# Substitutions in a nanobody against dTDP-4-dehydrorhamnose 3,5-epimerase

The target is dTDP-4-dehydrorhamnose 3,5-epimerase: MLIHETPLAGAALIELSELRDERGFFSRSFCREEFERAGLEPAVVQCNLSFNHRAGTLRGFHYQTEPNAEAKTIRCTRGAIYDVIVDLRPDSPTFLRHFGAELTADNRLALHVPRNFAHAYLTLADDTETVYQVSAAYTPGAERGLRWNDPALGVEWPAPVKLVSDKDAGWPLLSEVPAGSR

The starting nanobody, numbered sequentially rather than by an antibody scheme: QVQLVESGGGLVQTGGSLRLSCAASGRTFSSYAMGWFRQAPGKEREFVSSIGAVSGMTFYANSVKGRFTISRDNAKNTVYLQMNSLKAEDTAVYYCAAIKFYPSYGMEEKYVAYWGQGTQVTVSS

Structure prediction before any mutation:
Amino acid sequence: MLIHETPLAGAALIELSELRDERGFFSRSFCREEFERAGLEPAVVQCNLSFNHRAGTLRGFHYQTEPNAEAKTIRCTRGAIYDVIVDLRPDSPTFLRHFGAELTADNRLALHVPRNFAHAYLTLADDTETVYQVSAAYTPGAERGLRWNDPALGVEWPAPVKLVSDKDAGWPLLSEVPAGSR
Amino acid sequence: QVQLVESGGGLVQTGGSLRLSCAASGRTFSSYAMGWFRQAPGKEREFVSSIGAVSGMTFYANSVKGRFTISRDNAKNTVYLQMNSLKAEDTAVYYCAAIKFYPSYGMEEKYVAYWGQGTQVTVSS
């Protein structure tokens, strides 16, 4: 794997190192040792699959609070997503900054999302599938979110949002939440 | 492997227009975000514009906003740069780039996977 830094420390773009022959290619999509060497979270507790029927479907922003905070590694296996992360680490020099990337079946890129980041994506094609691994189990009582269109974040989504769950549309705005309670 | 070939450069008067084209061959064009960089004599190569592979999201350097328009035609494996209201400061070699990462911030050369050979644009007063 080729692991590339992002402007948000600890978040990384992961490129496949393809070994090609007449059948196609082989590539390692996860390696514990390579993650450890790069300072990425090597633990994998769950692997999940998400399928979306329509382009313009938004999921997020989601995160889990300590002690159930999770790191994620997400890849698009069918179609395309615009994937956005927000740094929620209180002492980070990039606190509340965001980073976005196109993750597609064609580019096979993955994004590694550290603990204490919020994560969302917008589908850019119909019949879009993602696969992701997490370092902590889903814990409903620990789940929190940010509103996808919060003006304090300033995220520029590349396409209209056509479908979002009531839960994801209803996360409190940052202006509605006291700074000490985040 | 991707090969990129620019065309459409030339000599133009101040206030004029040019359209640059970049034809891609080799691996799937749709896998890459595409961009344009330029290098004026004695200067470092600088970002001009980029366009996402699927999103169609575009970025422009401040010096070209409102004057230049990037577009792509995936059926023709081609990216275009429409350059209007040209100024003497736009004189440079223009390079097409295939971009392996398409960040939400300004484009850096370390994100480029493949470069074209360049095409000269000269703006005379």
């Amino acid at each position: 794997m080729l692991i590339h830094e992002t402007p948000l420390a600890g978040a990384a773009l992961i490129e496949l190192s393809e070994l090609r022959d007449e059948r196609g290619f082989f590539s390692r999509s996860f390696c514990r040792e390579e993650f450890e060497r790069a300072g990425l979270e090597p633990a994998v507790v769950q692997c999940n699959l998400s399928f979306n029927h329509r382009a313009g479907t938004l999921r997020g922003f989601h995160y889990q609070t300590e002690p159930n905070a999770e790191a994620k590694t997400i890849r698009c296996t069918r179609g395309a997503i615009y994937d956005v992360i927000v740094d929620l680490r209180p002492d980070s020099p990039t606190f509340l900054r965001h980073f976005g990337a196109e993750l597609t079946a064609d580019n096979r890129l993955a994004l590694h999302v550290p603990r204490n980041f919020a994560h969302a994506y917008l589908t850019l094609a119909d019949d879009t599938e993602t696969v992701y691994q997490v370092s902590a189990a889903y814990t409903p009582g620990a789940e929190r979110g940010l509103r996808w269109n919060d003006p304090a974040l300033g995220v520029e989504w590349p396409a209209p949002v056509k479908l979002v769950s009531d839960k994801d549309a209803g996360w409190p705005l940052l202006s509605e939440v006291p700074a000490g309670s985040r | 492997q991707v090969q990129l070939v620019e065309s459409g450069g030339g000599l133009v008067q101040t206030g004029g227009s040019l359209r640059l084209s970049c034809a891609a061959s080799g691996r799937t064009f749709s896998s890459y975000a595409m961009g344009w960089f330029r290098q004026a004599p004695g200067k470092e190569r600088e970002f001009v514009s980029s366009i996402g592979a699927v999103s169609g999201m575009t970025f422009y350097a401040n010096s070209v906003k409102g004057r230049f328009t990037i577009s792509r035609d995936n059926a023709k494996n081609t990216v275009y740069l429409q350059m209007n209201s040209l100024k003497a400061e736009d004189t440079a070699v223009y390079y097409c780039a295939a971009i392996k990462f398409y960040p939400s911030y300004g484009m850096e050369e370390k994100y480029v996977a493949y470069w074209g050979q360049g095409t000269q644009v000269t703006v005379s007063s």

All structures and binding effects here are computed, and would need experiments to confirm them.

## Round 1: V54I

Q: Might V54I be expected to weaken binding relative to its parent, the best design so far?

A: Yes, poorer binding is expected. In CDR2, the binder's Val54 rests against target Ala80 and Leu124, and its backbone hydrogen-bonds to target Glu102. The isoleucine variant cannot be placed reliably, so crowding by the extra carbon is only a guess. The starting design remains the parent.

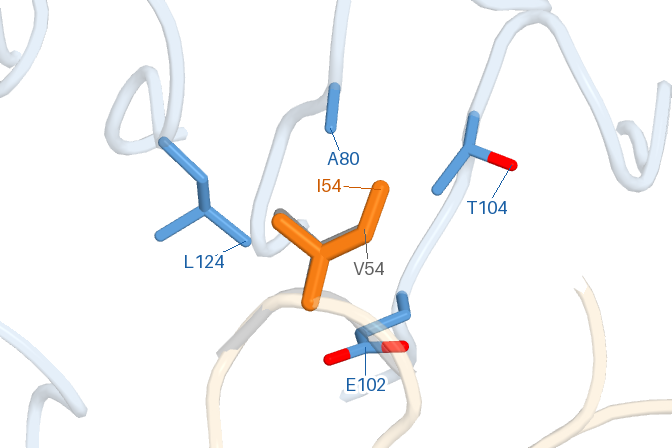
V54I near target Ala80, Glu102 and Leu124, with the old side chain gray, the new one orange and target residues blue. Only one of the repeated predictions is pictured each time, with dashes for its possible hydrogen bonds; the text goes by what most predictions agree on, which may be fewer bonds.

## Round 2: S55H and G56R

Q: Do S55H and G56R compromise recognition of the target?

A: Yes, predicted recognition suffers badly. In the parent's CDR2, Ser55 hydrogen-bonds to target Glu102 through backbone and side chain and lies against target Pro158, while Gly56 only grazes that glutamate. The variant has no dependable binding geometry. The larger side chains may not fit, but neither can be blamed alone. Both are dropped.

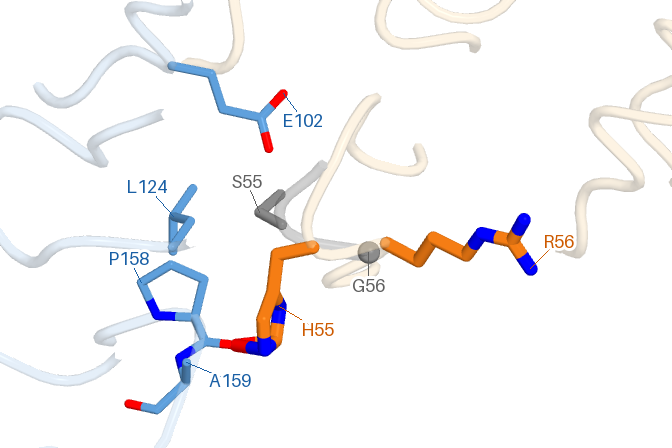
S55H and G56R near target Glu102, Leu124, Pro158 and Ala159.

## Round 3: P103T and Y105E

Q: A colleague thinks P103T with Y105E weakens binding. Is that so?

A: No, stronger binding is predicted. In CDR3, Thr103 keeps proline's contact with target Phe99. The binder's Glu105 gives up tyrosine's hydrogen bond to the target His98 backbone, but still touches target Pro7 and now reaches Phe99 too.

Nearby, binder Tyr102 gains a backbone-to-backbone hydrogen bond with target Glu102, and binder Phe101 meets target Glu15. Removing proline's constraint may help the loop pair with the target strand, though the credit cannot be divided. This variant becomes the parent.

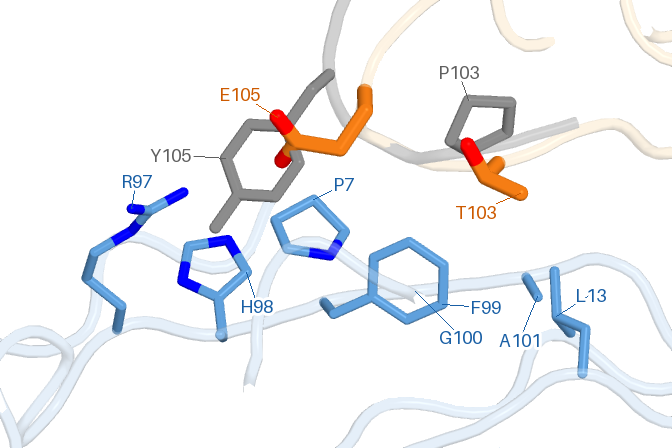
P103T and Y105E near target Pro7, His98, Phe99 and Gly100.

## Round 4: G52Y and A53R

Q: Where does the variant with G52Y and A53R stand relative to the parent?

A: Far behind in predicted binding. The parent's Gly52 just brushes target Glu102, to which the backbone of binder Ala53 hydrogen-bonds. No trustworthy placement emerges for the variant, perhaps because this stretch of CDR2 lacks room for so much bulk. The parent stays.

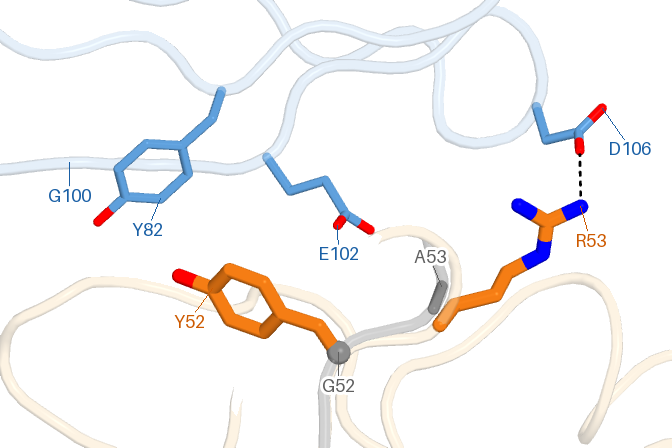
G52Y and A53R near target Tyr82, Gly100, Glu102 and Asp106.

## Round 5: T103D

Q: In which direction does T103D push binding?

A: Sharply downward, by prediction. Like threonine, the binder's Asp103 touches target Phe99, and it adds target Ala101. Holding a carboxylate against these nonpolar residues probably costs it favorable contact with water and offers no opposite charge in return. Threonine stays.

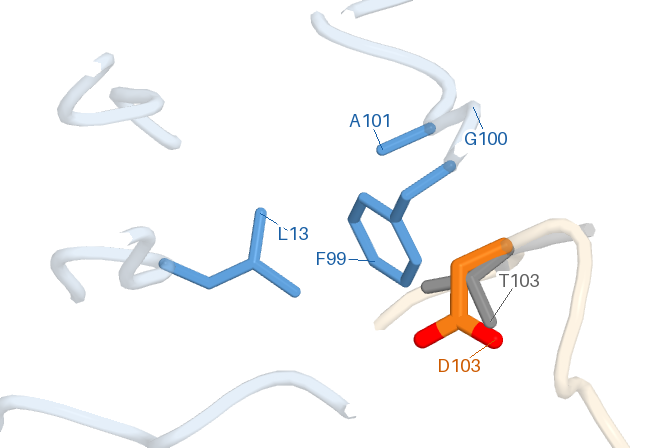
T103D near target Leu13, Phe99 and Ala101.

## Round 6: T103I

Q: T103I would impair recognition of the target. True?

A: True, weaker recognition is predicted. The binder's Ile103 preserves the contact with target Phe99, and its Glu105 even gains a salt bridge to target Arg97, so the contacts do not explain the decline. Together with round 5, this hints that the site prefers a compact, uncharged residue. Threonine is kept.

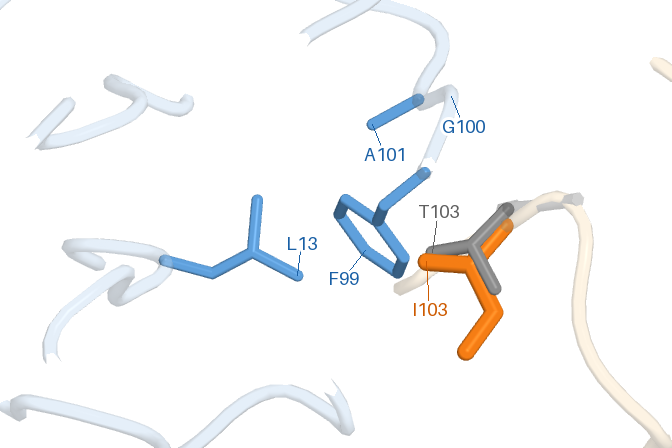
T103I near target Leu13, Phe99 and Ala101.

## Round 7: S31T and G52A

Q: Might the variant with S31T and G52A be expected to bind more poorly?

A: No, it is expected to bind far better. In CDR1, Thr31 touches target Asp106 as serine did, and in CDR2, Ala52 skims target Glu102 as glycine did.

The differences lie elsewhere. Binder Val54 gains packing against target Glu102, while binder Ser55 shifts its packing from there to target Leu124. Binder Arg27 is no longer close to the like-charged target Arg20, and binder Phe101 leaves target Glu15. Alanine is less flexible than glycine and may steady CDR2, but this round cannot separate the substitutions. Both are carried forward.

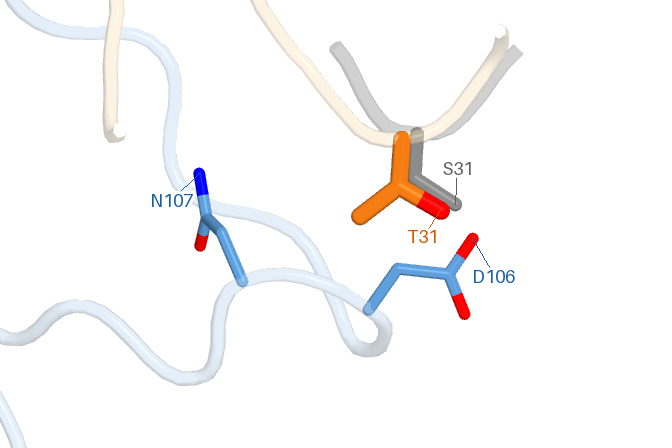
S31T near target Asp106 and Asn107.

## Round 8: S104D and Y111G

Q: Do S104D and Y111G compromise recognition?

A: Yes, severely, according to the prediction. In the parent's CDR3, Ser104 uses its backbone and hydroxyl to hydrogen-bond with the target Gly100 backbone, and Tyr111 leans on target His4. The variant's position on the target is uncertain. Aspartate lacks the hydroxyl donor and glycine lacks the ring, so either loss could matter. Neither is kept.

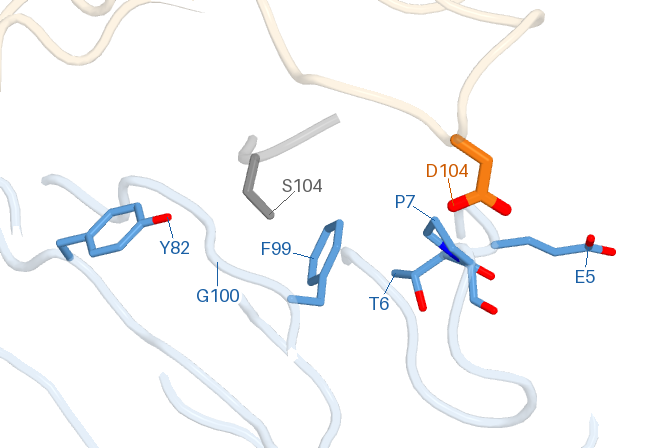
S104D near target Pro7, Phe99 and Gly100, with the variant laid onto the parent's pose.

## Round 9: V54T and S55A

Q: Would you agree with a colleague that V54T with S55A weakens binding?

A: Yes, much weaker binding is predicted. The binder's Thr54 adds a side-chain hydrogen bond to target Glu102 and still meets Leu124, but loses valine's packing against target Ala80 and Glu102. Binder Ala55 retains only target Leu124, giving up serine's hydrogen bonds to Glu102 and its contact with Pro158. The new hydroxyl apparently cannot make up for these losses. The parent stands.

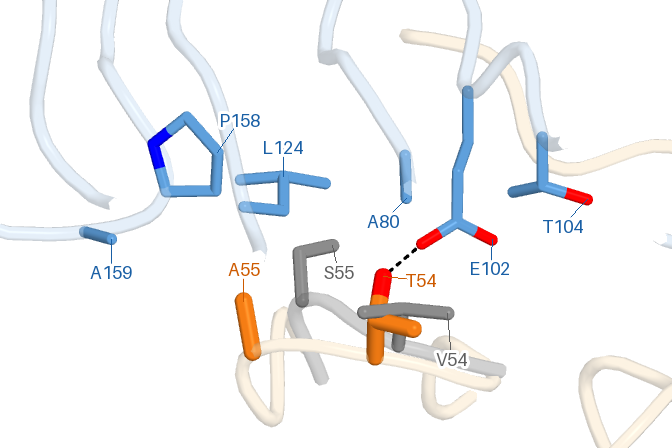
V54T and S55A near target Ala80, Glu102, Leu124 and Pro158.

## Round 10: M57F and Y102R

Q: Where do M57F and Y102R leave the binder relative to the parent?

A: Far behind in computed binding. In CDR2, Phe57 keeps methionine's contact with target Pro158 but trades target Tyr82 for Ala159. In CDR3, Arg102 keeps the backbone bond to target Glu102 and adds packing and a salt bridge there.

However, binder Thr31 loses target Asp106, and binder Val54 stops packing against target Glu102 and Leu124. The salt bridge seems not to repay this wider disturbance, and both substitutions are dropped.

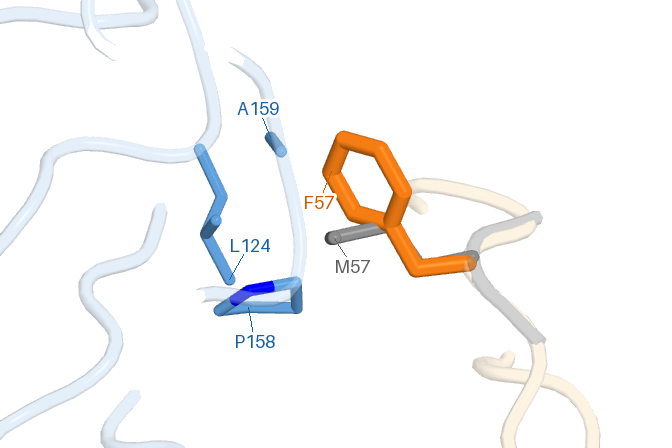
M57F near target Leu124, Pro158 and Ala159, with the parent laid onto the new pose.

## Round 11: V54R

Q: Which way does V54R move binding?

A: Downward, in the prediction. The binder's Arg54 preserves valine's contacts with target Ala80 and Glu102, including the backbone hydrogen bond, but loses target Leu124 and forms no salt bridge. A short nonpolar side chain appears to suit this patch better than a long charged one. Valine stays.

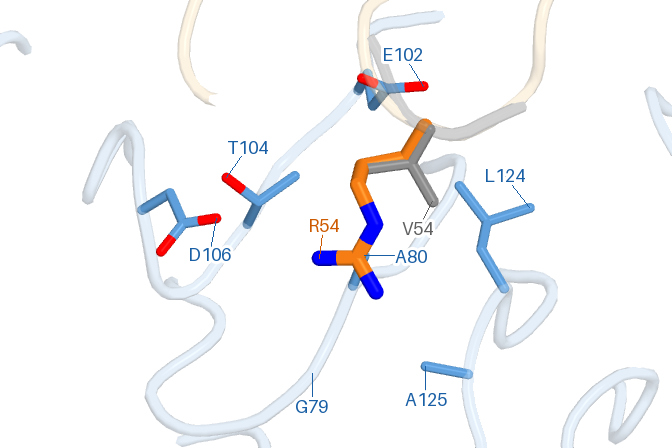
V54R near target Ala80, Glu102, Asp106 and Leu124.

## Round 12: S55N

Q: True or false: S55N would impair recognition?

A: True, and the predicted loss is large. The parent's Ser55 hydrogen-bonds to target Glu102 while tucked against target Leu124 and Pro158. Asparagine can also form hydrogen bonds, but the variant yields no reliable arrangement. Its larger amide may be unable to reproduce serine's fit. Serine stays.

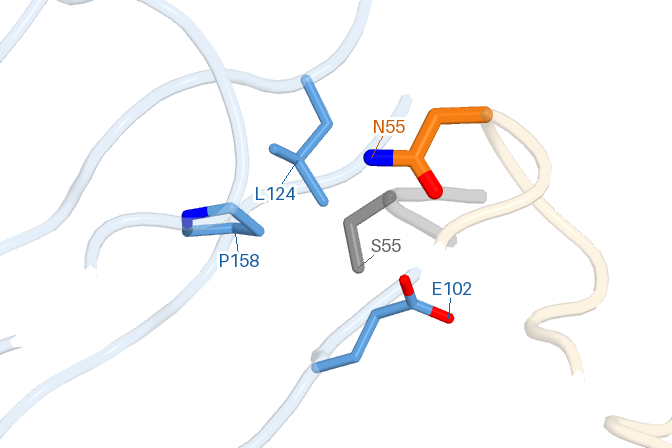
S55N near target Glu102, Leu124 and Pro158.

## Round 13: T31N and F101N

Q: Should we expect poorer binding from T31N with F101N?

A: Yes, far poorer binding is expected. The binder's Asn31 still touches target Asp106. In CDR3, Phe101 spans target His4, Leu13 and Leu109, whereas Asn101 reaches only Leu109. Binder Arg27 also returns to the vicinity of target Arg20. Lost hydrophobic packing is a plausible cause, although F101N is not tested alone. The parent is unchanged.

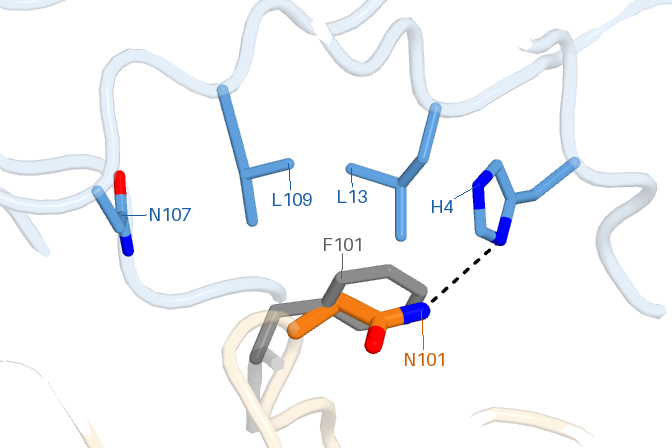
F101N near target His4, Leu13 and Leu109.

## Round 14: Y102W

Q: Does Y102W compromise recognition of the target?

A: No, predicted recognition improves. The binder's Trp102 maintains tyrosine's backbone pairing with target Glu102 and also settles against target Tyr82. The broader ring system probably supplies useful aromatic packing, even though binder Lys100 loses its packing against target Glu15. This variant becomes the parent.

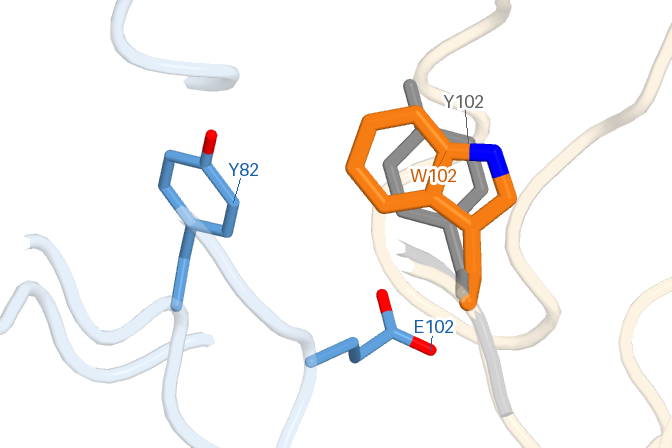
Y102W near target Tyr82 and Glu102.

## Round 15: T31S

Q: A colleague suspects that T31S weakens binding. What is your opinion?

A: Predicted binding is comparable. The binder's Ser31 touches target Asp106 as threonine does and adds a hydrogen bond to it, with no clear benefit. This reversal suggests that G52A supplies most of round 7's gain, though the parent has since acquired Trp102. Threonine is retained.

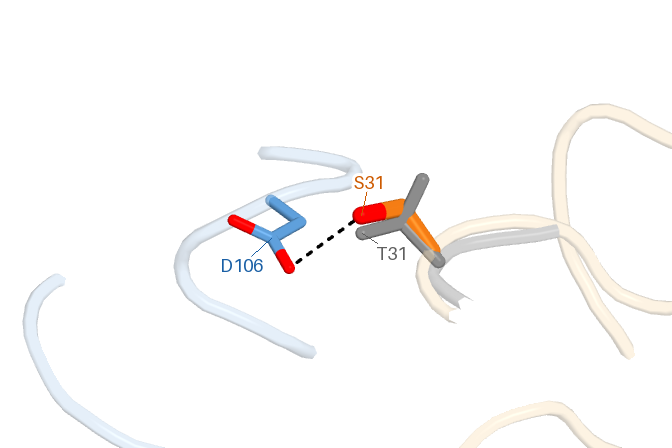
T31S beside target Asp106.

## Round 16: K100R and T103P

Q: How does the variant with K100R and T103P compare with the parent?

A: It falls far behind in modelled binding. The binder's Arg100 keeps lysine's salt bridge to target Glu15 and adds contact with target His4. Binder Pro103, however, only skims target Phe99 and Gly100.

Binder Trp102 loses its backbone bond to target Glu102, while binder Ser104 and Glu105 lose packing against target Gly100 and Pro7, respectively. Binder Arg27 gains a salt bridge to target Glu18 but nears target Arg20. As in round 3, proline coincides with the missing backbone bond, suggesting that it hinders strand pairing. Neither substitution is kept.

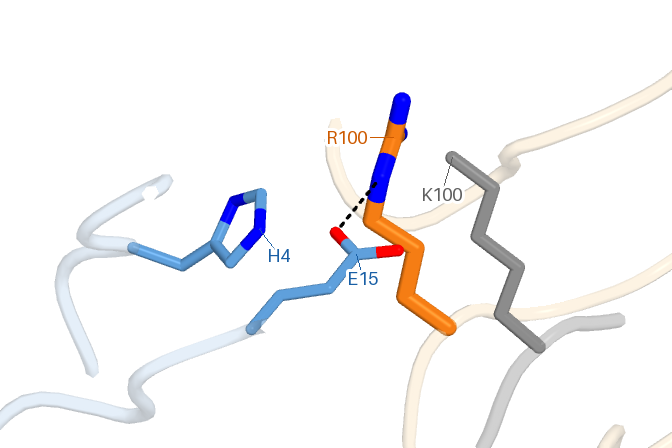
K100R near target His4 and Glu15.

## Round 17: A53F and S55T

Q: In which direction do A53F and S55T push binding?

A: Predicted binding goes down. The binder's Phe53 loses alanine's backbone hydrogen bond to target Glu102 and scarcely reaches that residue. Binder Thr55 preserves serine's interactions and adds packing against the same glutamate. This points toward A53F as the cause without isolating it. Both are dropped.

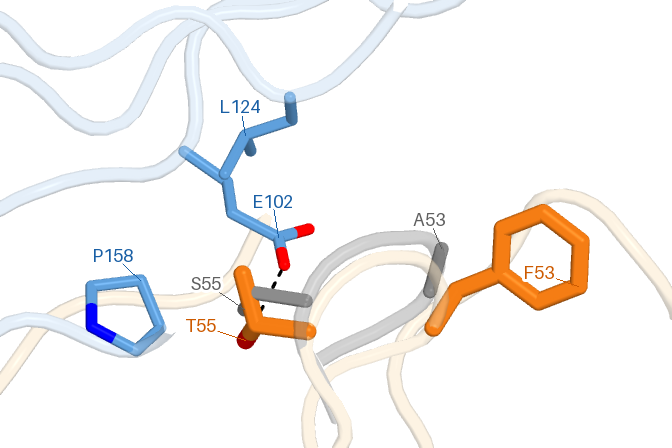
A53F and S55T near target Glu102, Leu124 and Pro158.

## S31T, G52A, Y102W, P103T and Y105E together

The best design overall comes from round 14. It carries these five substitutions, has a confidently modelled interface and is predicted to bind far better than the start.

Its sequence: QVQLVESGGGLVQTGGSLRLSCAASGRTFSTYAMGWFRQAPGKEREFVSSIAAVSGMTFYANSVKGRFTISRDNAKNTVYLQMNSLKAEDTAVYYCAAIKFWTSEGMEEKYVAYWGQGTQVTVSS

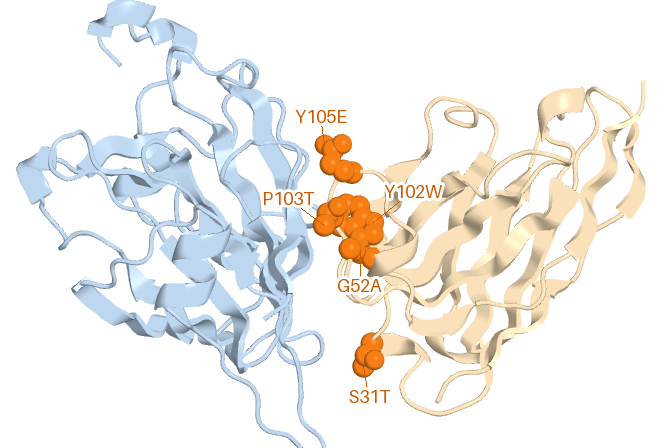
The whole final complex, with the target pale blue, the binder pale orange and side chains that differ from the start as orange spheres.

## What this target wants from a binder

The predictions favor a CDR3 that pairs with the target strand from Phe99 to Glu102, through the backbones of binder Trp102 and Ser104 and the serine's hydroxyl. Between them, compact, uncharged Thr103 does better than aspartate or isoleucine. Aromatic side chains add packing, with binder Phe101 on target His4, Leu13 and Leu109, and binder Trp102 on target Tyr82. Binder Lys100, Glu105 and Tyr111 meet target Glu15, Pro7 and His4, respectively, though their separate contributions are untested.

In CDR2, the predictions favor small residues around target Glu102: alanines at 52 and 53, nonpolar Val54 against target Ala80 and Leu124, and a hydroxyl at 55. Binder Met57 spans target Tyr82 and Pro158. In CDR1, position 31 accepts serine or threonine.

They disfavor variants that add bulk at binder positions 52 to 56, put a negative charge or proline at 103, or remove the ring at 101, although several of these lessons rest on paired substitutions. Preserving backbone pairing and close packing appears to matter more here than adding a salt bridge.